Antibody Fv design against a DUF982 domain-containing protein

A methionine stood out at the binding site of this DUF982 domain-containing protein, presenting its flexible, hydrophobic side chain from a helix to the light chain of an antibody Fv.

Target sequence: MPINQLLKGCERTPEEIELLNKAFDNALHLLGVLDRDDPLCRMVARDVIDICAAGTNDPRKIAKIAVERMGLR

Starting design: VH: QVQLVQSGAEVKKPGASVKVSCKASGYTLTRYGINWMRQAPGQGLEWMGWINLQADLTTYADKFQGRVTFTLDTSISTAYMELSRLRSDDTAVYYCARTNTGTGLALEYWGQGTLVTVSS VL: DVVMTQSPLSLPVTLGQPASISCRSSQSLLKSGGYNMLHWYLQKPGQSPQLLIYLASNRASGVPDRFSGSGSGTDFTLKISRVEAEDVGVYYCMQHIQGPRTFGQGTKLEIK

Here is the predicted structure of the unmutated complex.
């Protein structure tokens, strides 16, 4: 669970962690990630956390923003 | 093994359009982003944009916005780049390339290139 | 756009000797989470580019260990410990921190 590893020592509710994990899983699916040991997984997990912290709380929208950041910008 | 095989060289007049194909094998076309680059004779590489159909994302570099279109035909596992209103400075070798997640979306697999010559 | 500046642009090297190529960016390539979003490519004569180094320091599959990448932030280096004849070509760095993806001008390596 890369989200849980990046949030060690953080005071997040179970609901926030579940939202972040849903967004993370969706982003990996959209990128075609098959191996959770990929360096991309850590990058995406960090982006998901940061996008959520910036005020976006819809996991599908968070995931699409994360994918867009990785491919586009 | 992943392969990207592009269509053959083209000669066009200014004002025309060109559509370059990129046939993918060894993987499912829609799962990974396809990037397009070009390289003018004796010059460096220039990124034109990318498409990821699974994510419903298409981005064109600002320089090409309004002149370029990326599409996929999943039934024949082929990506296309169409460039319109061609100018002589669009003469270049055009490349498709696929990213790999294991490399943080570096451009790991490249087509062989398609020379497009625009001349009067 | 992020400007990538390579040095030197032409690099004649004696076979078996080391080579070093510099790449500098107009802004930091360090992504939140600690990854430098910088990749190196080799374009051999008459071929399409091939990935050599990803994320500044990792060798791509099949790339000999005489190739190494280093650097962080805005300054990056590609080193070849012992140049071989098959290493001839143009080397490009490419940034992946901000769209559009941009390449350096290229460094042409030749055997003198």
């Amino acid at each position: 669970m890369p989200i849980n590893q990046l949030l060690k020592g953080c005071e997040r509710t179970p609901e926030e962690i579940e939202l972040l994990n849903k967004a993370f899983d969706n982003a990996l699916h959209l990128l075609g990630v098959l191996d959770r040991d990929d360096p991309l997984c850590r990058m995406v997990a960090r982006d998901v956390i940061d996008i959520c912290a910036a005020g976006t709380n819809d996991p599908r929208k968070i995931a699409k923003i994360a994918v867009e950041r990785m491919g586009l910008r | 093994q992943v392969q990207l095989v592009q269509s053959g060289a083209e000669v066009k007049k200014p004002g025309a359009s060109v559509k370059v194909s990129c046939k993918a094998s060894g993987y499912t076309l829609t799962r990974y982003g396809i990037n397009w680059m070009r390289q003018a004779p004796g010059q460096g590489l220039e990124w034109m944009g990318w498409i990821n159909l699974q994510a419903d994302l298409t981005t064109y570099a600002d320089k090409f916005q309004g002149r370029v279109t990326f599409t996929l035909d999943t039934s024949i596992s082929t990506a296309y780049m169409e460039l319109s209103r061609l100018r002589s400075d669009d003469t270049a070798v055009y490349y498709c390339a696929r990213t790999n997640t294991g490399t943080g979306l570096a451009l790991e697999y490249w087509g062989q290139g398609t020379l497009v010559t625009v001349s009067s | 756009d992020v400007v990538m500046t390579q040095s030197p642009l032409s690099l004649p090297v004696t076979l078996g000797q080391p080579a070093s190529i510099s790449c500098r960016s107009s802004q930091s390539l360090l992504k939140s989470g600690g990854y430098n979003m910088l990749h190196w490519y080799l374009q051999k004569p008459g071929q399409s580019p091939q990935l050599l180094i990803y994320l500044a320091s990792n060798r791509a599959s099949g790339v000999p260990d005489r190739f190494s990448g280093s650097g962080s932030g805005t300054d990056f280096t590609l080193k070849i410990s012992r140049v071989e004849a098959e290493d001839v070509g143009v080397y490009y760095c490419m940034q992946h921190i901000q769209g559009p993806r941009t390449f350096g001008q290229g460094t042409k390596l030749e055997i003198k």

HC and LC mark residues of the antibody's heavy and light chains, numbered sequentially along each chain rather than by antibody convention. All structures and changes in binding described here were computed, and none was checked by experiment.

In the starting design, that methionine, target M43, lay against LC K31, Y35, M37 and L55, while LC K31 also formed a salt bridge with target D47. HC CDR3 covered target V33, L40 and M70, and HC CDR2 met the helices bearing target L30 and V67. Each step mutated the working design, the best one found up to that point, and was judged against it.

Step 1. HC T101L was predicted to weaken binding and was dropped. This CDR3 threonine had rested against target V33 and L40 while hydrogen bonding to D38. Leucine kept the hydrophobic contacts and added target L31, but had no hydroxyl to offer the aspartate. The extra nonpolar contact apparently did not repay the lost bond.

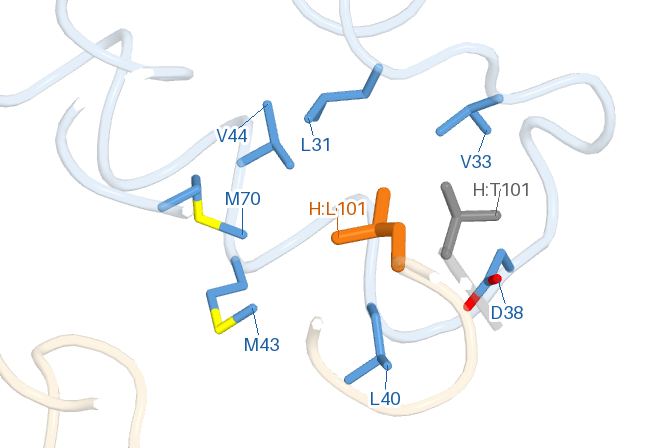
HC T101L, with the old side chain in gray, the new one in orange, and target residues including L31, V33, D38 and L40 in blue. Throughout, dashed lines are the polar contacts of just the one model drawn; only those that persist from model to model count as bonds in the text.

Step 2. For HC L57D, the predicted effect was strongly negative. The CDR2 leucine had lain along target K64, V67 and E68, and with aspartate the complex could not be placed reliably. A short, charged side chain would probably cover the valine poorly and could be repelled by the glutamate, despite the nearby lysine.

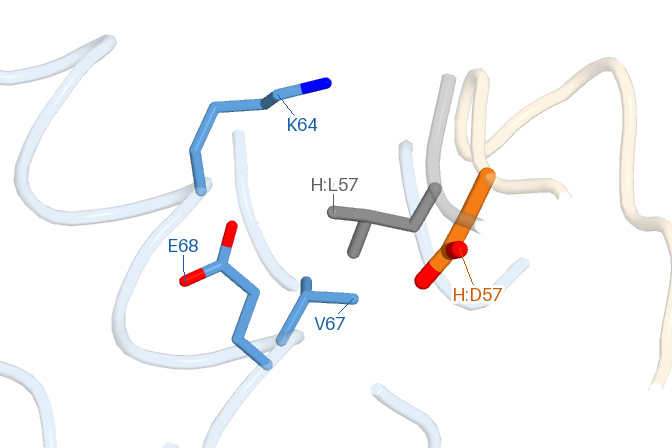
HC L57D beside target K64, V67 and E68.

Step 3. LC G99Q was expected to be a much weaker binder. The CDR3 glycine had only grazed target L72, and the glutamine variant had no dependable binding geometry. There may have been no room for a side chain, or the loop may have needed a backbone shape that glycine adopts most easily.

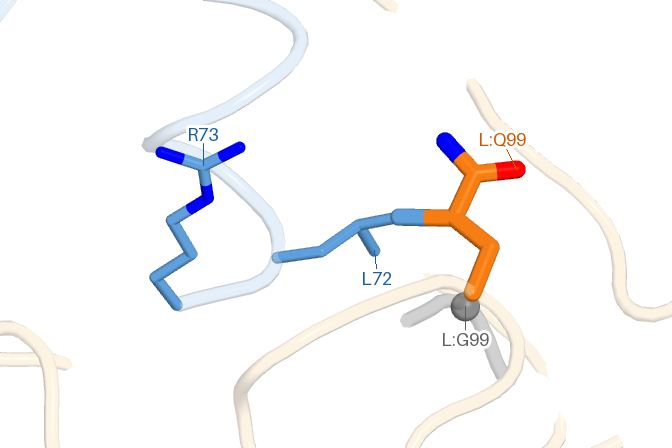
LC G99Q near target L72 and R73.

Step 4. With LC H96W, predicted binding was reduced. Like the CDR3 histidine, tryptophan hydrogen bonded to the backbone of target M70. New bonds linked LC R101 to the backbone of target M70 and G71, and the HC G102 backbone to target D38, while HC W50 lost its bond to the target G71 backbone. The larger ring may have disturbed its neighbors at a cost the added bonds did not cover.

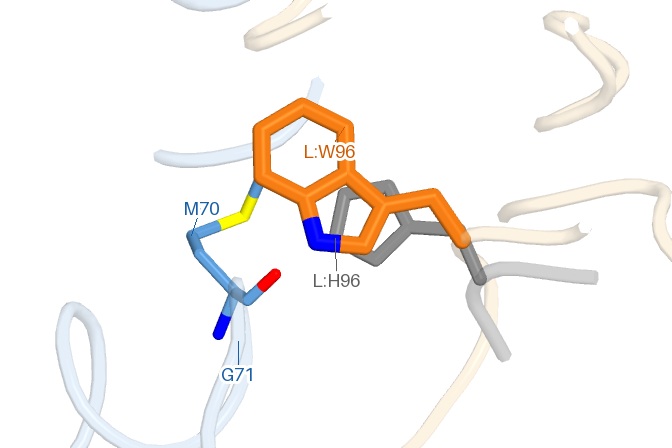
LC H96W with target M70 and G71.

Step 5. HC Q54S + LC G99D was predicted to be very harmful. The CDR2 glutamine had touched target L30 and hydrogen bonded to the backbone of H29, and the glycine had sat at the edge of target L72. No trustworthy arrangement emerged for the variant, so the cost could have come from shortening the glutamine, replacing the glycine, or both.

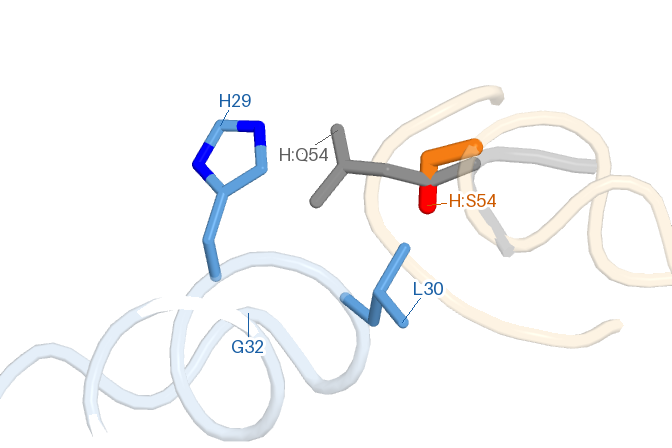
HC Q54S near target H29, L30 and G32.

Step 6. The predicted effect of LC H96N + LC Q98N was negative. LC N96 only brushed target M70 and G71, lacking the histidine's backbone hydrogen bond, and LC N98 made a faint contact with target R73 where glutamine had made no lasting one. HC W50 again lost its bond to target G71. Together with step 4, this hinted that histidine fitted best, although the mutations were not separated.

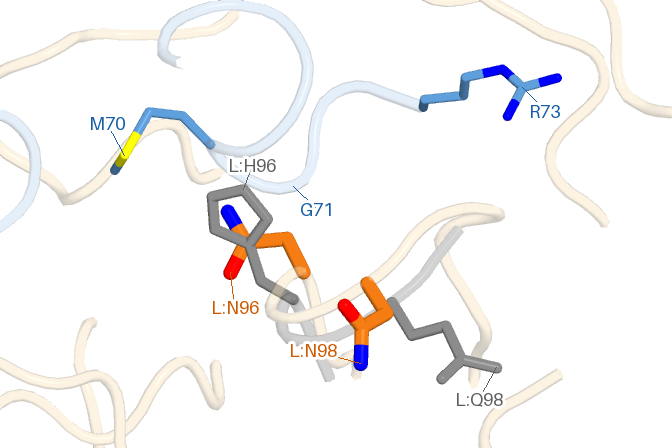
LC H96N + LC Q98N with target M70, G71 and R73.

Step 7. HC A55F was predicted to weaken binding greatly. The CDR2 alanine had sat just within reach of target L30, K64 and V67, and phenylalanine left the docking uncertain. An aromatic ring can suit such hydrophobic neighbors, but the gap was probably too narrow to take one.

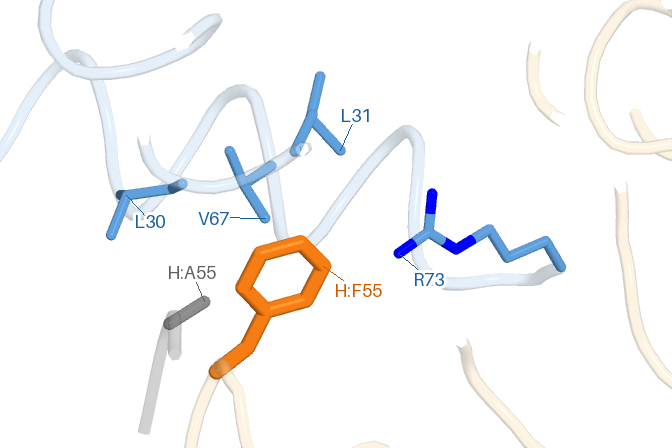
HC A55F with target L30, L31, V67 and R73.

Step 8. HC L53P was predicted to strengthen binding and entered the working design. Neither residue made a stable target contact, but hydrogen bonds appeared between HC Q54 and target H29 and between the HC G102 backbone and target D38. Proline restricts the backbone, so it may have helped indirectly by holding CDR2 in a favorable shape.

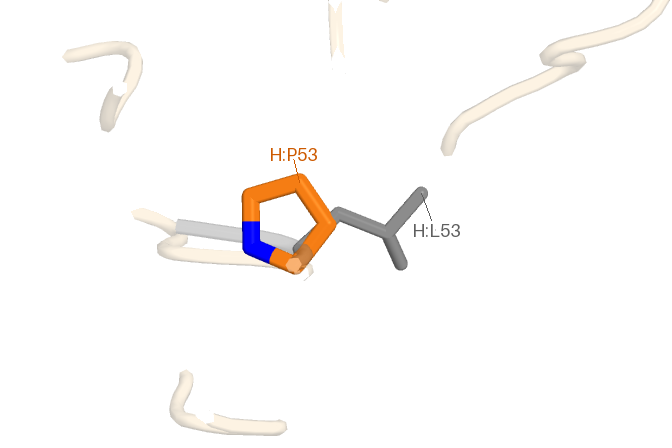
HC L53P, with no target residue close enough to be drawn.

Step 9. With LC G99W, predicted binding was sharply reduced. The glycine's glancing contact with target L72 gave way to a complex that could not be modelled with confidence. Tryptophan and glutamine differ widely in chemistry, so their similar outcomes suggested that losing glycine was itself the problem.

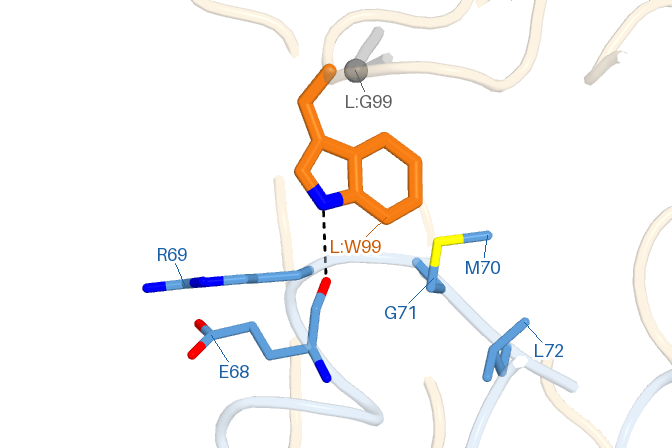
LC G99W beside the target stretch from E68 to L72.

Step 10. HC N52S was expected to be a stronger binder and was carried forward. Serine gave up the CDR2 asparagine's hydrogen bond to the target L30 backbone, and the Fv shifted on the target. Framework residue HC W47 came against target L72 and R73, and HC W50 moved its packing from target G71 to V67. HC Y32 left target G32, and HC Q54 lost its bond to target H29. The smaller residue seemingly allowed a worthwhile trade of hydrogen bonds for tryptophan packing.

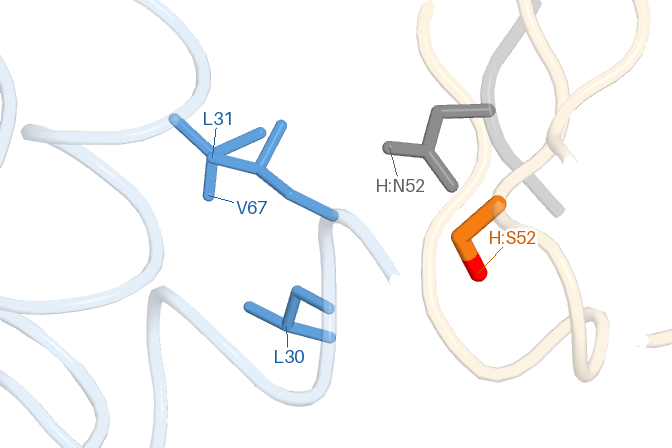
HC N52S near target L30, L31 and V67.

Step 11. For HC L57M + LC N36S, the predicted effect was positive, and both mutations joined the working design. After the shift, HC L57 had covered target L30, K64 and V67. The longer, more flexible methionine kept these and also reached target E68. LC position 36 had no persistent contact before or after, making methionine the likelier contributor, though neither mutation was tested alone.

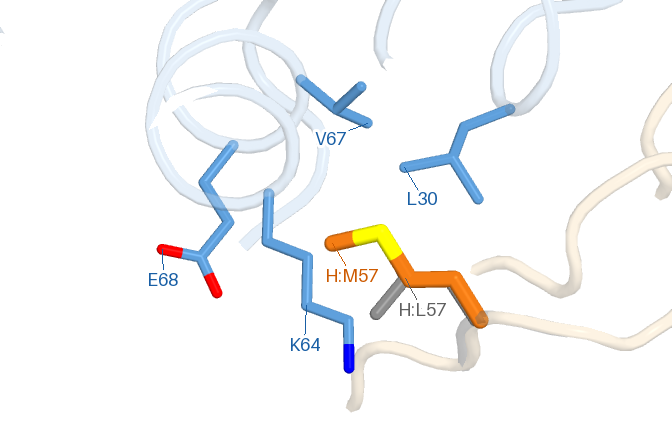
HC L57M against target L30, K64, V67 and E68.

Step 12. HC Y32H left predicted binding essentially unchanged, and tyrosine was retained. This CDR1 position no longer engaged the target steadily with either ring, which probably explained its tolerance. A salt bridge between HC D62 and target R73 disappeared, suggesting that it contributed little.

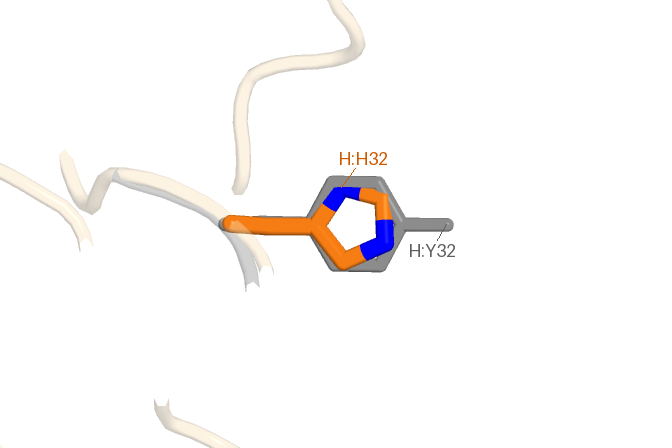
HC Y32H, with no target residue within drawing range.

Step 13. HC M57I + LC Y35R was expected to be a far weaker binder. Isoleucine held only target L30, losing K64, V67 and E68, while arginine stayed on target M43 but lost the tyrosine's contact with P39. Polar links from HC D56, T59 and D62 to target H29, L72 and R73, respectively, also went. Branching near the backbone may have limited isoleucine's reach, and a charge may have suited the nonpolar patch poorly, but their shares could not be assigned.

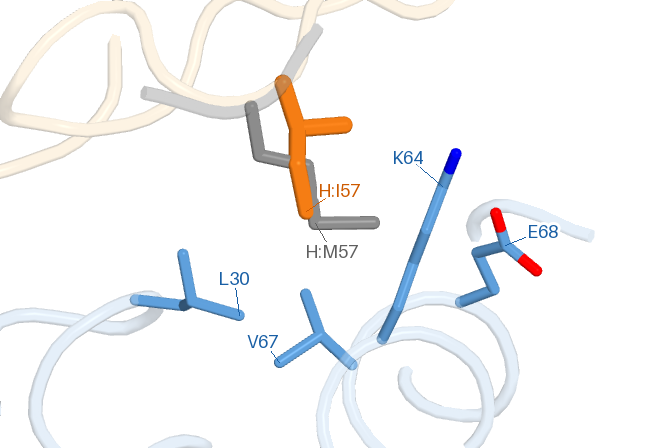
HC M57I with target L30, K64, V67 and E68.

Step 14. HC T101Y + LC K31W had a strongly negative predicted effect, and no reliable binding mode was found. The threonine had bonded to target D38 beside V33 and L40. The CDR1 lysine had lain across target M43, paired with D47 and bonded to the R69 backbone. Bulky aromatics were unlikely to reproduce these mixed polar and nonpolar roles, and either could have been responsible.

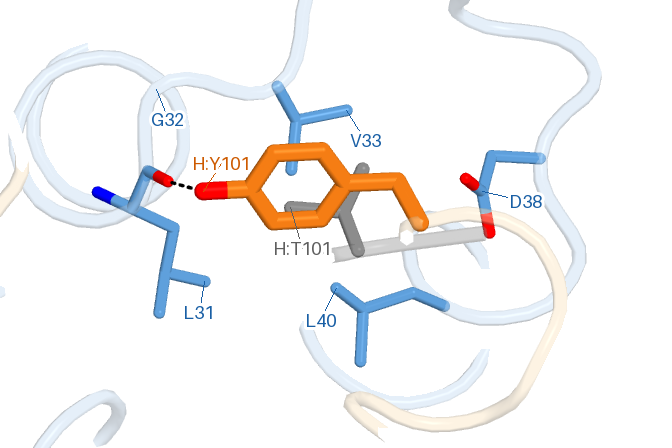
HC T101Y among target L31, G32, V33, D38 and L40.

Step 15. HC R31T was predicted to be very harmful. The CDR1 arginine had hydrogen bonded to the target G32 backbone and leaned on L34, whereas threonine only skimmed L31 and G32. HC W47 lost target L72 and R73, and HC W50 lost V67, although HC Q54 and LC L55 regained their starting contacts. The long arginine may have anchored the arrangement reached in step 10.

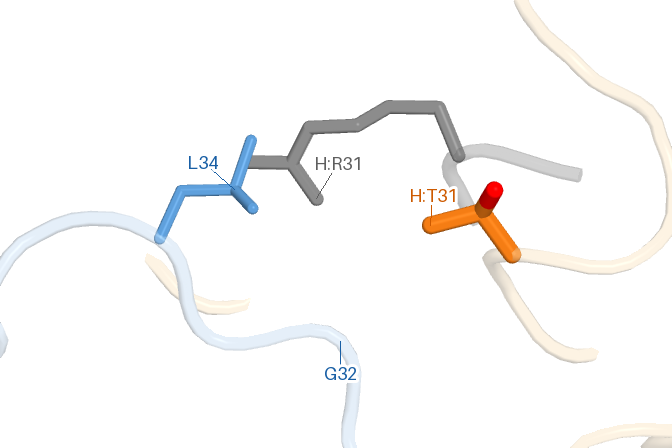
HC R31T beside target G32 and L34.

Step 16. Predicted binding was greatly reduced by HC T101I. Isoleucine kept target V33 and L40 and added G32, but lost the hydrogen bond to D38. Because it branches as threonine does, the result pointed to the hydroxyl as the feature that mattered, in agreement with step 1.

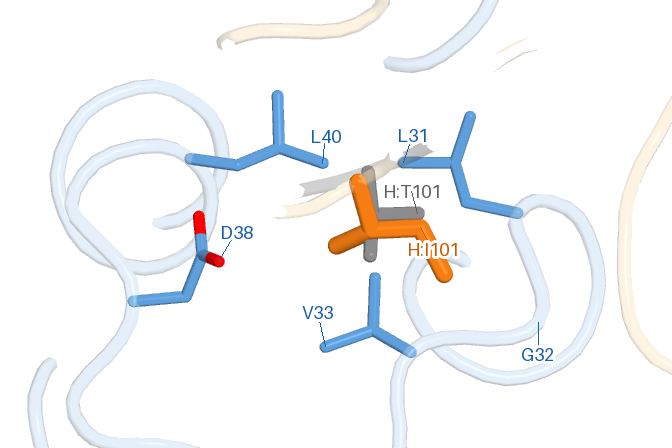
HC T101I with target L31, G32, V33, D38 and L40.

Step 17. HC P53R + HC M57L was predicted to weaken binding. The proline had by then come to rest on target L31, while arginine found no stable partner. Leucine retained target K64, V67 and E68 but not L30. HC W50 returned from target V67 to G71, HC Q54 regained the target H29 backbone, and HC W47 left target L72 and R73. This resembled a slide toward the starting arrangement, which either mutation could have caused.

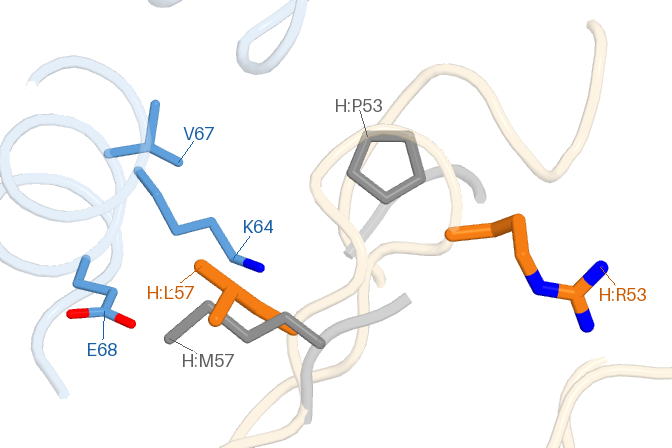
HC P53R + HC M57L with target K64, V67 and E68, the old binder laid onto the new pose.

Step 18. LC Y35M + LC G99E was expected to be a much weaker binder, and its placement on the target was unresolved. The tyrosine had covered target P39 and M43, and the glycine had lightly met target G71 and R73. Given steps 3 and 9, replacing glycine could have been enough, so little could be concluded about the methionine.

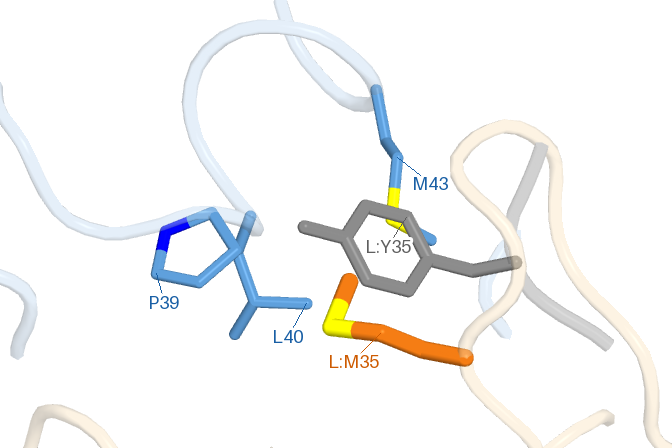
LC Y35M near target P39, L40 and M43.

The best design overall carried HC N52S + HC L53P + HC L57M + LC N36S. It was predicted to bind far more strongly than the starting design, and its interface was modelled with confidence.

Final design: VH: QVQLVQSGAEVKKPGASVKVSCKASGYTLTRYGINWMRQAPGQGLEWMGWISPQADMTTYADKFQGRVTFTLDTSISTAYMELSRLRSDDTAVYYCARTNTGTGLALEYWGQGTLVTVSS VL: DVVMTQSPLSLPVTLGQPASISCRSSQSLLKSGGYSMLHWYLQKPGQSPQLLIYLASNRASGVPDRFSGSGSGTDFTLKISRVEAEDVGVYYCMQHIQGPRTFGQGTKLEIK

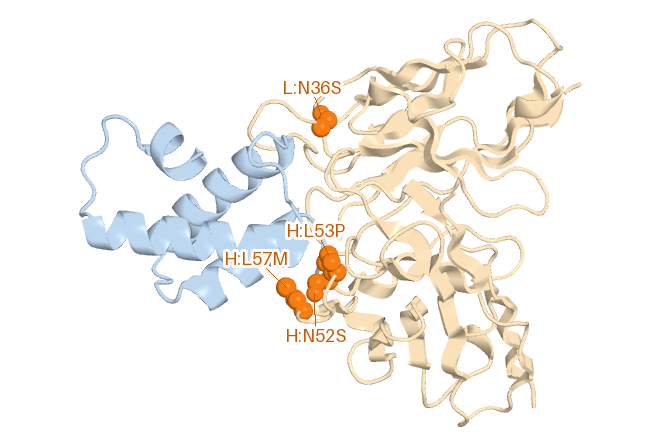
The whole final complex, with the target in pale blue, the binder in pale orange, and side chains that differ from the start as orange spheres.

The predictions favored a compact HC CDR2, with serine at 52, proline at 53, a small residue at 55 and a flexible hydrophobic side chain at 57 spanning target L30, K64, V67 and E68. In the preferred arrangement, HC W47 and W50 together covered target V67, L72 and R73, and the long arginine at HC 31 reached target G32 and L34. HC 101 was best served by threonine, which combined nonpolar contact with a hydroxyl for target D38, while HC L105, never varied, covered target L40 and M70.

On the light chain, the predictions favored glycine at LC 99 and histidine at LC 96, the latter bonded to the target M70 backbone. LC K31, Y35 and M37 surrounded target M43, with the lysine also pairing with target D47, although the first two were changed only alongside other mutations and the last was untested. The changes to avoid, by these predictions, were a side chain at LC 99, bulk at HC 55, an acid at HC 57, a short residue at HC 31 and a purely hydrophobic one at HC 101.